# A minibinder against cytokinin riboside 5'-monophosphate phosphoribohydrolase

A target lysine stood at the centre of this site, offering both a charged tip and a long hydrocarbon stem. It lay in a helix of bacterial cytokinin riboside 5'-monophosphate phosphoribohydrolase, the target of an 87-residue minibinder.

Target sequence: MQRIKKVCVYCASSNKIESKYFEATETVARALVKNNTTVVYGGGANGLMGALADTVLEEKGRIIGIMPHFMKEVEFHHKDVNEFIFTADMHERKKQFMVGVDALITLPGGCGTFEELMEAITLKRLGIFTKPILILNLDGYYDDLLRMLDKAIEEGFLSEKHRPIWTVFTDPAKVIEAIMGSTPWSSDAINFAQV

Starting binder: SAFEALKRAKLQESYDILEGVLADPSVTPEQQRGYAKQVGEILSGVLDPADEDDEQLMRWIRIGLAAKDPRDLILLAFLSIRHILSQ

This is the structural model for those sequences.
């Protein structure tokens, strides 16, 4: 993977979280814009989604929101983001995140973020998605999730060959290095998907 | 160029086929695999495996041909065609 043109960022919409999560999101956004990487995200204006979009726009980067039509109708979309892909429903939205991207980046978040991360891991295990999946483990936020994934491998619910599916990084400023350092993944991975 | 126009015409034809498949809930998995095969034949020779977007489309069609329930692969292929046509 020589060039990082477009990445999707999964992150939370909650505002009632510590400032360090906002600062990390802004740092990731600045690193992506500095690399001339287009950002794809859920299209929201609140919480970390808002911080991501506001920062990309302030840094004169490109950002694309993906949102079902019904969410625009209730004005959940970020009013300053100029590029949107509107989808028929949430199922199409989740698939659209994976189209034409060079990596998926998971920032700290809640259940919606976990759902997107697990779907991405599942599709990569099946060889449907082949690009890097990054997890920002800021101050150990994802330690319990990562231990659960390790336990799933130990107990045979995932294969040892699935460990390279995700890449963990801890310094938000090093998101580009983390993408570039990820283990290549083959669509032939469906042959390992027996668990 | 003439090649680019041919490629876009074949992509549009494939898009229309997959749109019809996705719009009709009565289409069975066997029929879905048949439409994926048809799309693969239409696009034969116009997709470049070295192009990342073309490779992604080729891969989703190929996996869909082998899938027990190809519906999500059909959706991914449809979205990939729309992405390529929007370039």
């Amino acid at each position: 993977m020589q060039r990082i043109k477009k990445v999707c960022v999964y992150c939370a919409s909650s505002n009632k979280i510590e400032s360090k999560y906002f600062e990390a999101t802004e740092t990731v956004a600045r690193a992506l814009v500095k690399n001339n990487t287009t950002v794809v995200y859920g299209g929201g204006a609140n919480g970390l989604m808002g911080a991501l979009a506001d920062t990309v726009l302030e840094e004169k980067g490109r950002i694309i929101g993906i949102m079902p039509h019904f969410m625009k109708e209730v004005e959940f979309h970020h009013k300053d983001v100029n590029e949107f892909i509107f989808t028929a429903d949430m199922h199409e939205r989740k698939k659209q995140f994976m189209v034409g991207v060079d990596a998926l980046i998971t920032l700290p978040g809640g259940c919606g973020t976990f759902e997107e991360l697990m779907e991405a891991i599942t599709l990569k295990r099946l060889g449907i998605f082949t690009k890097p999946i990054l997890i920002l483990n800021l101050d150990g936020y994802y330690d319990d999730l990562l231990r659960m994934l390790d336990k799933a491998i130990e107990e045979g619910f995932l294969s040892e060959k699935h460990r390279p599916i995700w890449t963990v990084f801890t310094d938000p400023a090093k998101v580009i290095e983390a993408i570039m350092g990820s283990t290549p993944w083959s669509s032939d991975a469906i042959n390992f998907a027996q668990v | 160029s003439a090649f680019e126009a041919l490629k876009r015409a074949k992509l549009q034809e494939s898009y229309d086929i997959l749109e019809g498949v996705l719009a009709d809930p009565s289409v069975t998995p066997e029929q879905q695999r048949g439409y994926a095969k048809q799309v693969g034949e239409i696009l034969s020779g116009v997709l470049d495996p070295a192009d990342e977007d073309d490779e992604q489309l080729m891969r989703w069609i190929r996996i869909g041909l082998a899938a027990k329930d190809p519906r999500d692969l059909i959706l991914l292929a449809f979205l990939s065609i729309r992405h390529i046509l929007s370039q």

All structures here were predicted, and every statement about binding was computed from them rather than measured.

At the start, binder helix 4 lay against that lysine, Lys95, and its neighbours from His91 to Gly100. Binder helix 3 mainly faced the target loops around Gly100 and Ile128. Each mutant was made from the best design so far and compared with it.

## Helix 4 along the target's Lys95 helix

Arg82→Tyr made predicted affinity fall sharply. Binder Arg82 had formed a salt bridge with target Glu92 and a hydrogen bond with Gln96, whereas the mutant could not be placed on the target with confidence. Tyrosine can donate a hydrogen bond, but its rigid, uncharged ring was probably a poor substitute for arginine's flexible reach.

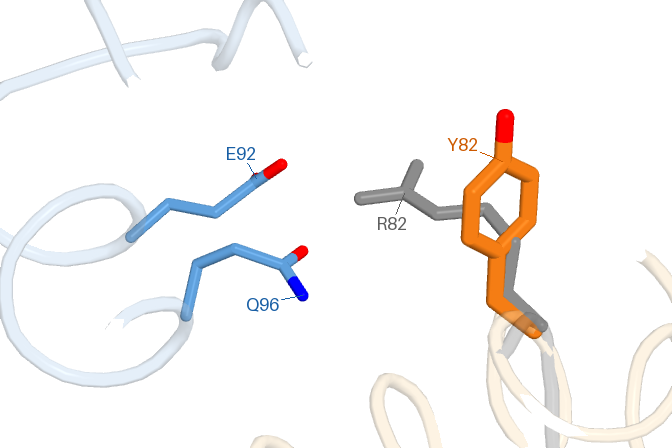
Arg82→Tyr overlaid on the earlier pose, with the old side chain gray, the new one orange, and target Glu92 and Gln96 blue. Throughout, dashed lines are the polar contacts of just the one model drawn; only those that persist from model to model count as bonds in the text.

The Leu79→Lys mutant was expected to be a much weaker binder. The leucine had rested against target Glu92, Lys95 and Gln96, polar residues whose stems offer a greasy surface. No reliable complex emerged with lysine, which may have brought a positive charge too near Lys95 while giving up leucine's branched packing.

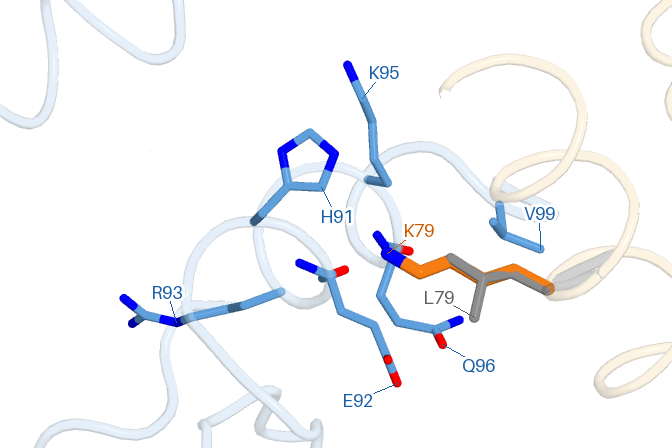
Leu79→Lys overlaid on the earlier pose, among target residues including Glu92, Lys95, Gln96 and Val99.

With Arg82→Val, predicted affinity dropped steeply, and the binder's placement became uncertain. A short, nonpolar valine could reproduce neither of arginine's links to target Glu92 and Gln96. Together with the tyrosine result, this suggested that the position needed a long, flexible side chain with a polar end.

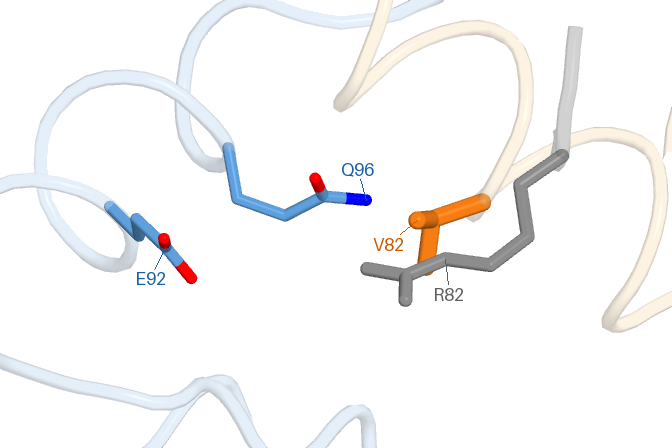
Arg82→Val beside target Glu92 and Gln96.

Asp72→Leu brought a large fall in predicted affinity. The binder's aspartate had hydrogen-bonded to target His91 and lain against Lys95, pairing with its charge. Leucine is similar in shape but can make neither polar interaction. That loss was the likely cause, although the mutant gave no trustworthy arrangement to inspect.

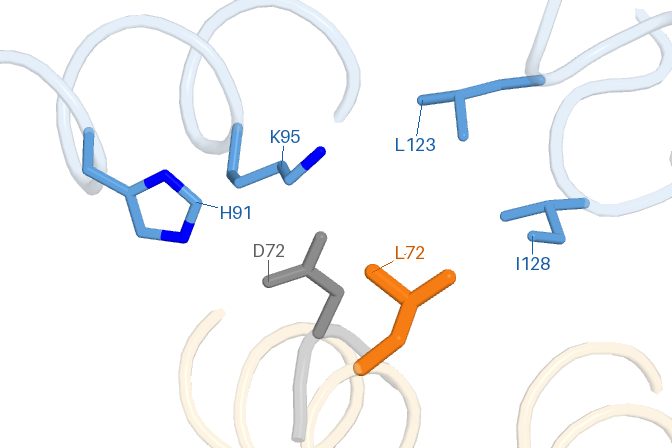
Asp72→Leu superposed on the earlier pose, with target His91, Lys95, Leu123 and Ile128.

## Contacts around target Ser187 and Lys95

Arg62→Leu, on helix 3, was expected to weaken binding greatly. A hydrogen bond to target Ser187 had been the arginine's only steady contact, yet the mutant had no dependable bound position. So modest a contact did not readily explain so large an effect.

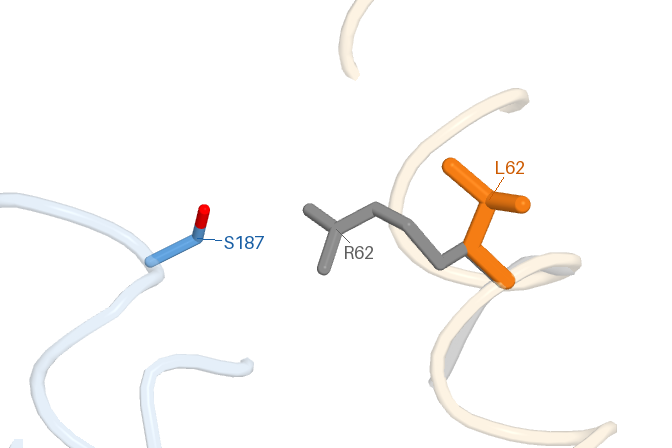
Arg62→Leu overlaid on the earlier pose, near target Ser187.

After Leu76→Arg, on helix 4, predicted affinity was far lower. Binder Leu76 had leaned on target Lys95, and the way the mutant would sit was unresolved. A bulky cation beside that lysine plausibly added repulsion while removing a hydrophobic contact.

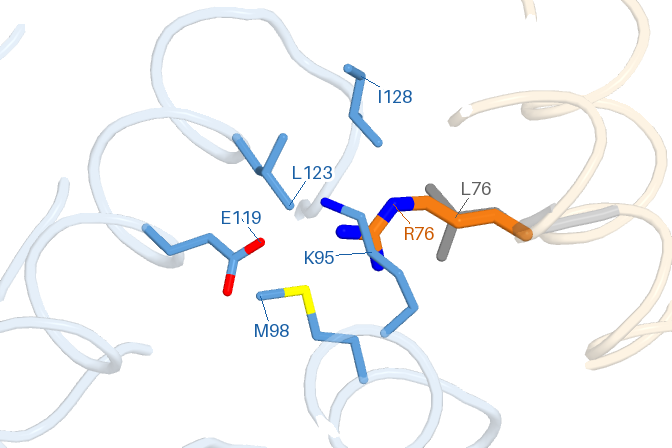
Leu76→Arg superposed on the earlier pose, with target Lys95, Met98, Glu119, Leu123 and Ile128.

The combination of Arg59→Met, Arg62→Asn and Asp72→Leu was expected to be a far weaker binder. Binder Arg59 had hydrogen-bonded to target Thr130 and the Ile128 backbone, which methionine's side chain could not mimic. The other mutations altered the partners of target Ser187, His91 and Lys95, and no convincing complex formed. Asp72→Leu had been very damaging alone, so the helix 3 mutations could not be judged. The starting binder remained the best design so far.

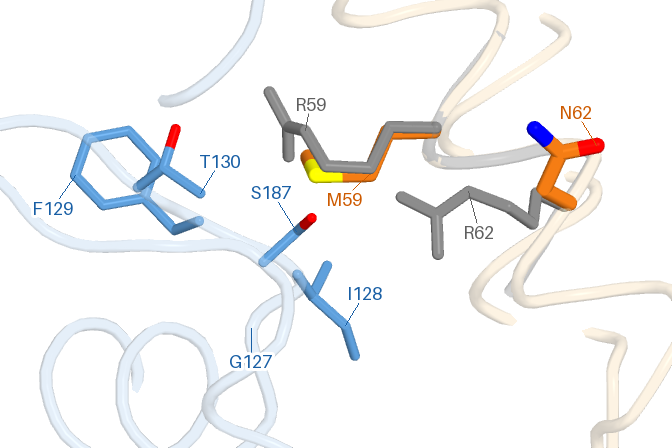
Arg59→Met and Arg62→Asn overlaid on the earlier pose, with target Gly127 through Thr130 and Ser187.

## Helix 3 and the target loops

Ile63→Met raised predicted affinity by a wide margin. Isoleucine had touched only target Ile128, while methionine reached Gly127 too, although binder Arg59 stopped packing against target Thr130. Glycine leaves the loop's backbone accessible, and a longer, unbranched side chain may have settled over it more easily in this design. The mutation was carried forward.

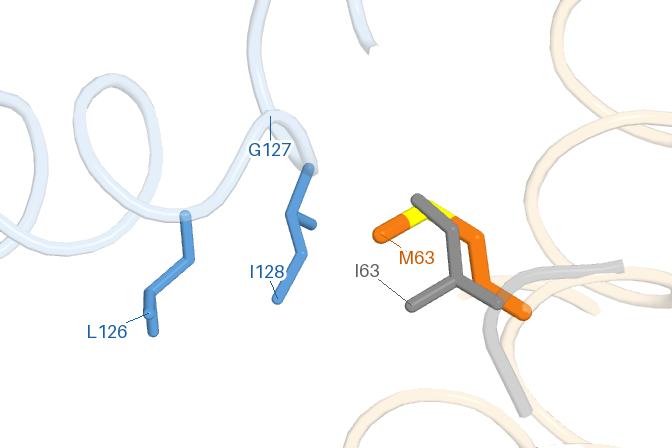
Ile63→Met beside target Leu126, Gly127 and Ile128.

The Gln56→Asp mutant was expected to be a stronger binder and became the best design so far. Glutamine had hydrogen-bonded to the target backbone at Met98 and Gly100, whereas the shorter aspartate only grazed Thr130 and Lys131. Meanwhile, binder Arg59 gained a hydrogen bond to the backbone of target Gly127. That bond, or a negative charge near Lys131, may have outweighed what was lost.

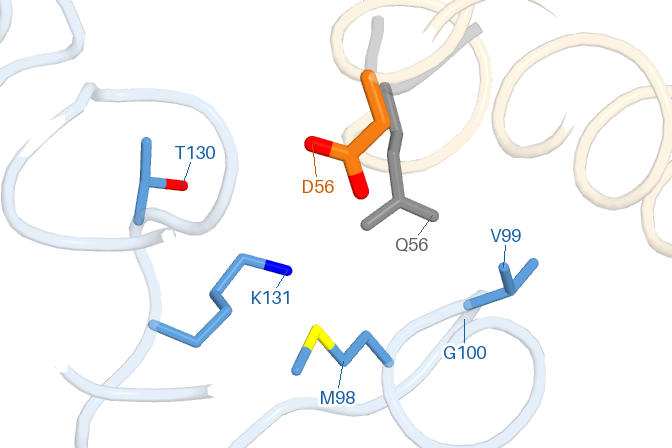
Gln56→Asp with target Met98, Val99, Gly100, Thr130 and Lys131.

Leu65→Ala left predicted affinity about where it was and was not kept. Neither side chain made lasting contact with the target. A salt bridge appeared between binder Asp56 and target Lys131, but it brought no evident benefit.

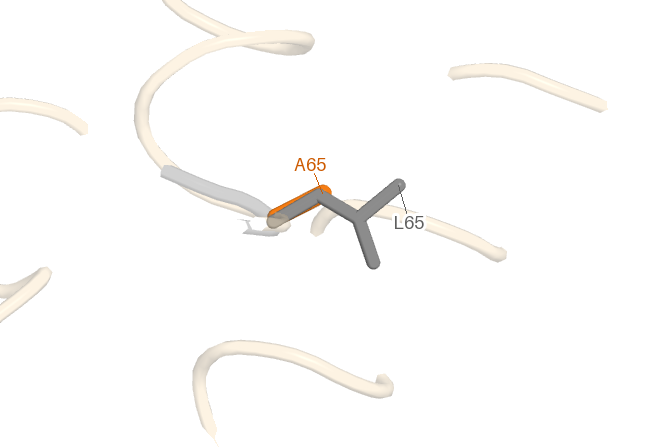
Leu65→Ala, with no target residue near enough to be drawn.

When Gln32→Gly, Glu52→Ser and Leu65→Ala were combined, predicted affinity rose, and all three were carried forward. Binder positions 32, on helix 2, and 65 had no steady target contact before or after. Glu52 had formed a salt bridge with target Lys131 but also sat near the like-charged Asp102. Serine merely brushed both, and binder Asp56 paired with Lys131 instead. Relief of repulsion was a reasonable explanation, especially as Leu65→Ala alone had been neutral, but no mutant isolated Glu52→Ser.

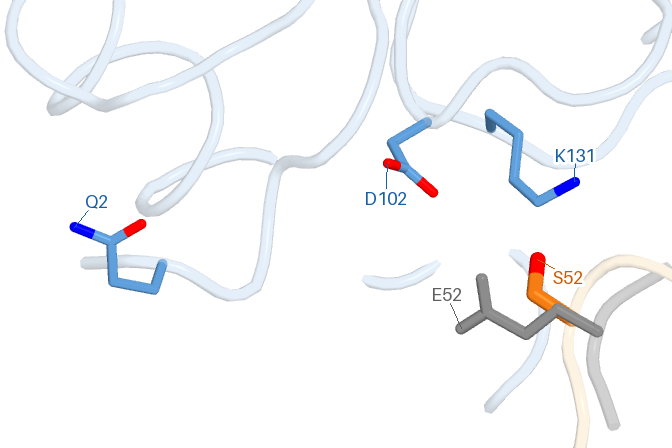
Glu52→Ser with target Gln2, Asp102 and Lys131.

Predicted affinity fell with Arg59→Val. In the best design so far, the arginine had hydrogen-bonded to the backbone of target Gly127 and Ile128 and again rested on Thr130. Valine contacted only Ser187. Exposed backbone carbonyls suit a long hydrogen-bond donor, which probably explained the preference for arginine, and Arg59 stayed.

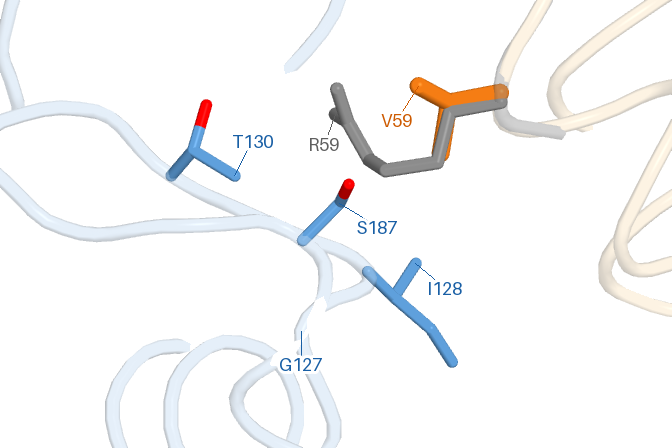
Arg59→Val with target Gly127, Ile128, Thr130 and Ser187.

## Hydrophobic packing across helices 3 and 4

The Leu79→Met mutant was expected to bind about as well as its parent. Methionine covered the same target residues as leucine: Glu92, Lys95, Gln96 and Val99. Binder Arg82 lost its salt bridge to Glu92 without a clear penalty, hinting that this bridge was not the whole of arginine's value. Leucine was retained.

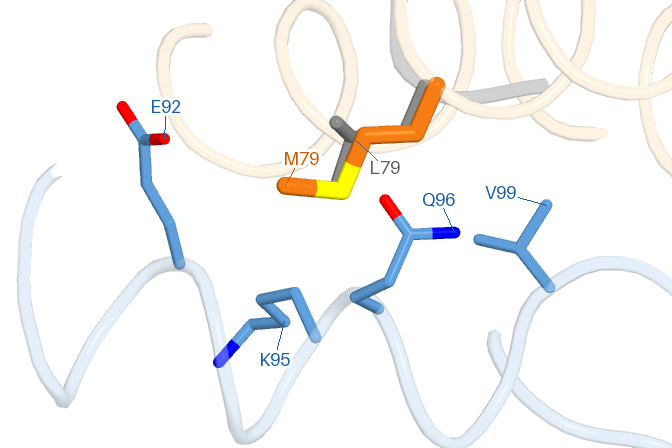
Leu79→Met beside target Glu92, Lys95, Gln96 and Val99.

Leu79→Ala lowered predicted affinity and was set aside. Alanine made only glancing contact with target Gln96 and Val99, and binder Met63 lost its contact with target Gly127. Across lysine, methionine and alanine, the results suggested that position 79 needed both bulk and nonpolar character.

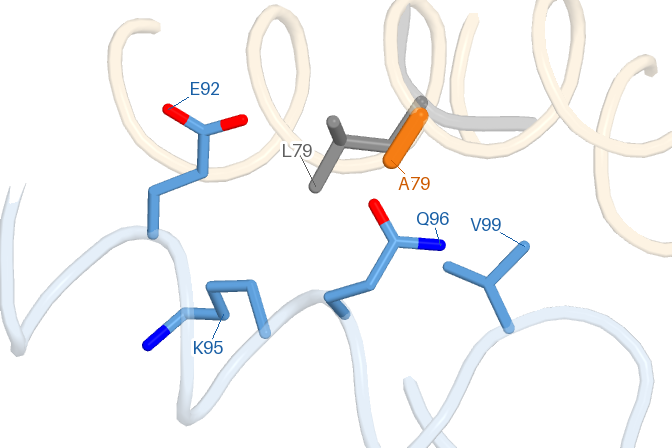
Leu79→Ala beside target Glu92, Lys95, Gln96 and Val99.

The reversion Met63→Ile made little difference to predicted affinity, so methionine stayed. Isoleucine kept the contact with target Ile128 and gave up Gly127, while binder Arg62 regained its hydrogen bond to target Ser187. Methionine's large earlier advantage thus seemed to depend on the surrounding sequence. The restored bond or the intervening mutations may have compensated, but the contacts did not settle the matter.

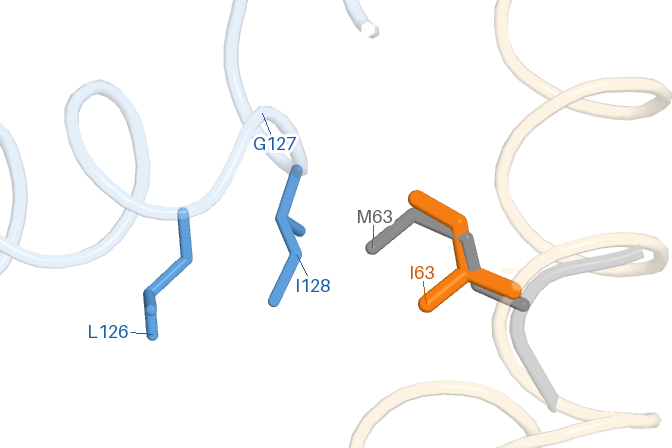
Met63→Ile beside target Leu126, Gly127 and Ile128.

Together, Trp60→Tyr, Leu76→Glu and His83→Leu sent predicted affinity far down. Binder Trp60 had covered target Val99 and hydrogen-bonded to the Ile128 backbone, Leu76 had lain against Lys95, and His83 had met Val99 and Gly100. The mutant could not be positioned reliably. Glutamate might in principle pair with Lys95, but any such gain was apparently outweighed, and the loss could not be assigned to one mutation.

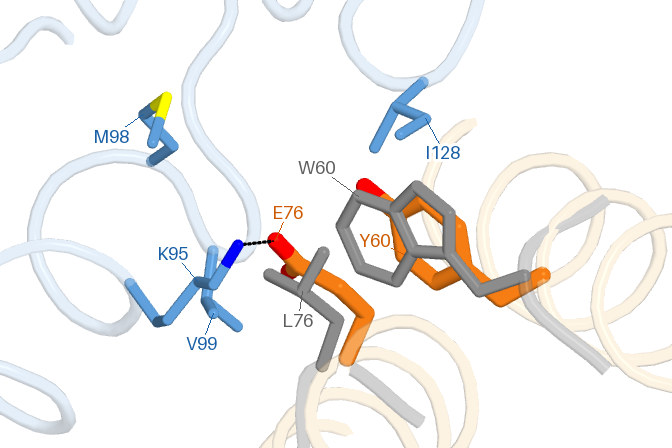
Leu76→Glu and Trp60→Tyr with target Lys95, Met98, Val99 and Ile128.

A mutant carrying Leu75→Trp, Leu76→Asp and Leu79→Ala was expected to be a much weaker binder. These leucines had formed a nonpolar patch around target Lys95, with Leu75 and Leu79 also meeting Glu92. Without them, the binding geometry was uncertain. Leu79→Ala had already been unfavorable alone, and crowding by tryptophan or burial of aspartate may have added to the cost.

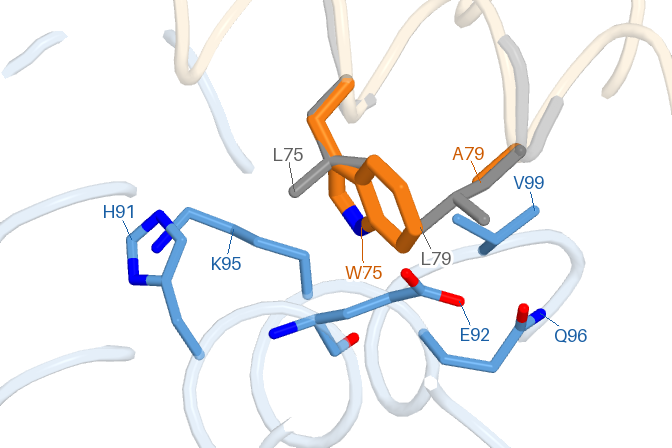
Leu79→Ala and Leu75→Trp overlaid on the earlier pose, with target His91, Glu92, Lys95, Gln96 and Val99.

## The whole interface

The best design overall carried Gln32→Gly, Glu52→Ser, Gln56→Asp, Ile63→Met and Leu65→Ala. It was expected to be a far stronger binder than the starting design, and its interface was predicted with confidence.

Final binder: SAFEALKRAKLQESYDILEGVLADPSVTPEQGRGYAKQVGEILSGVLDPADSDDEDLMRWIRMGAAAKDPRDLILLAFLSIRHILSQ

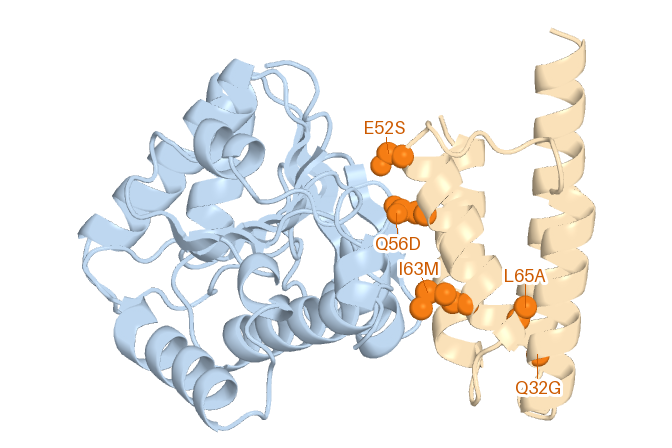
The final complex, with the target pale blue, the binder pale orange, and side chains that differ from the start as orange spheres.

On binder helix 4, the predictions favored a hydrophobic middle with polar ends. Leu75, Leu76 and Leu79 gathered around target Lys95, with methionine acceptable at 79. They were flanked by Asp72, facing target His91 and Lys95, and Arg82, facing Glu92 and Gln96. Binder Leu73 and His83 extended the packing to the target loops, though neither was tested alone.

On helix 3, the predictions favored Arg59 as a donor to the target backbone at Gly127 and Ile128, a nonpolar methionine or, in the final background, isoleucine at 63, and a short acid at 56 near target Lys131. Arg62 was best retained despite having no steady final contact. Aromatic Trp60 and a small, neutral residue at 52 had support only from combined mutants.

Predicted affinity suffered with positive charge at binder positions 76 or 79, a small side chain at 79, or hydrophobic or aromatic replacements for the charged residues at 59, 62, 72 and 82. More tentatively, an acid close to target Asp102 was also worth avoiding.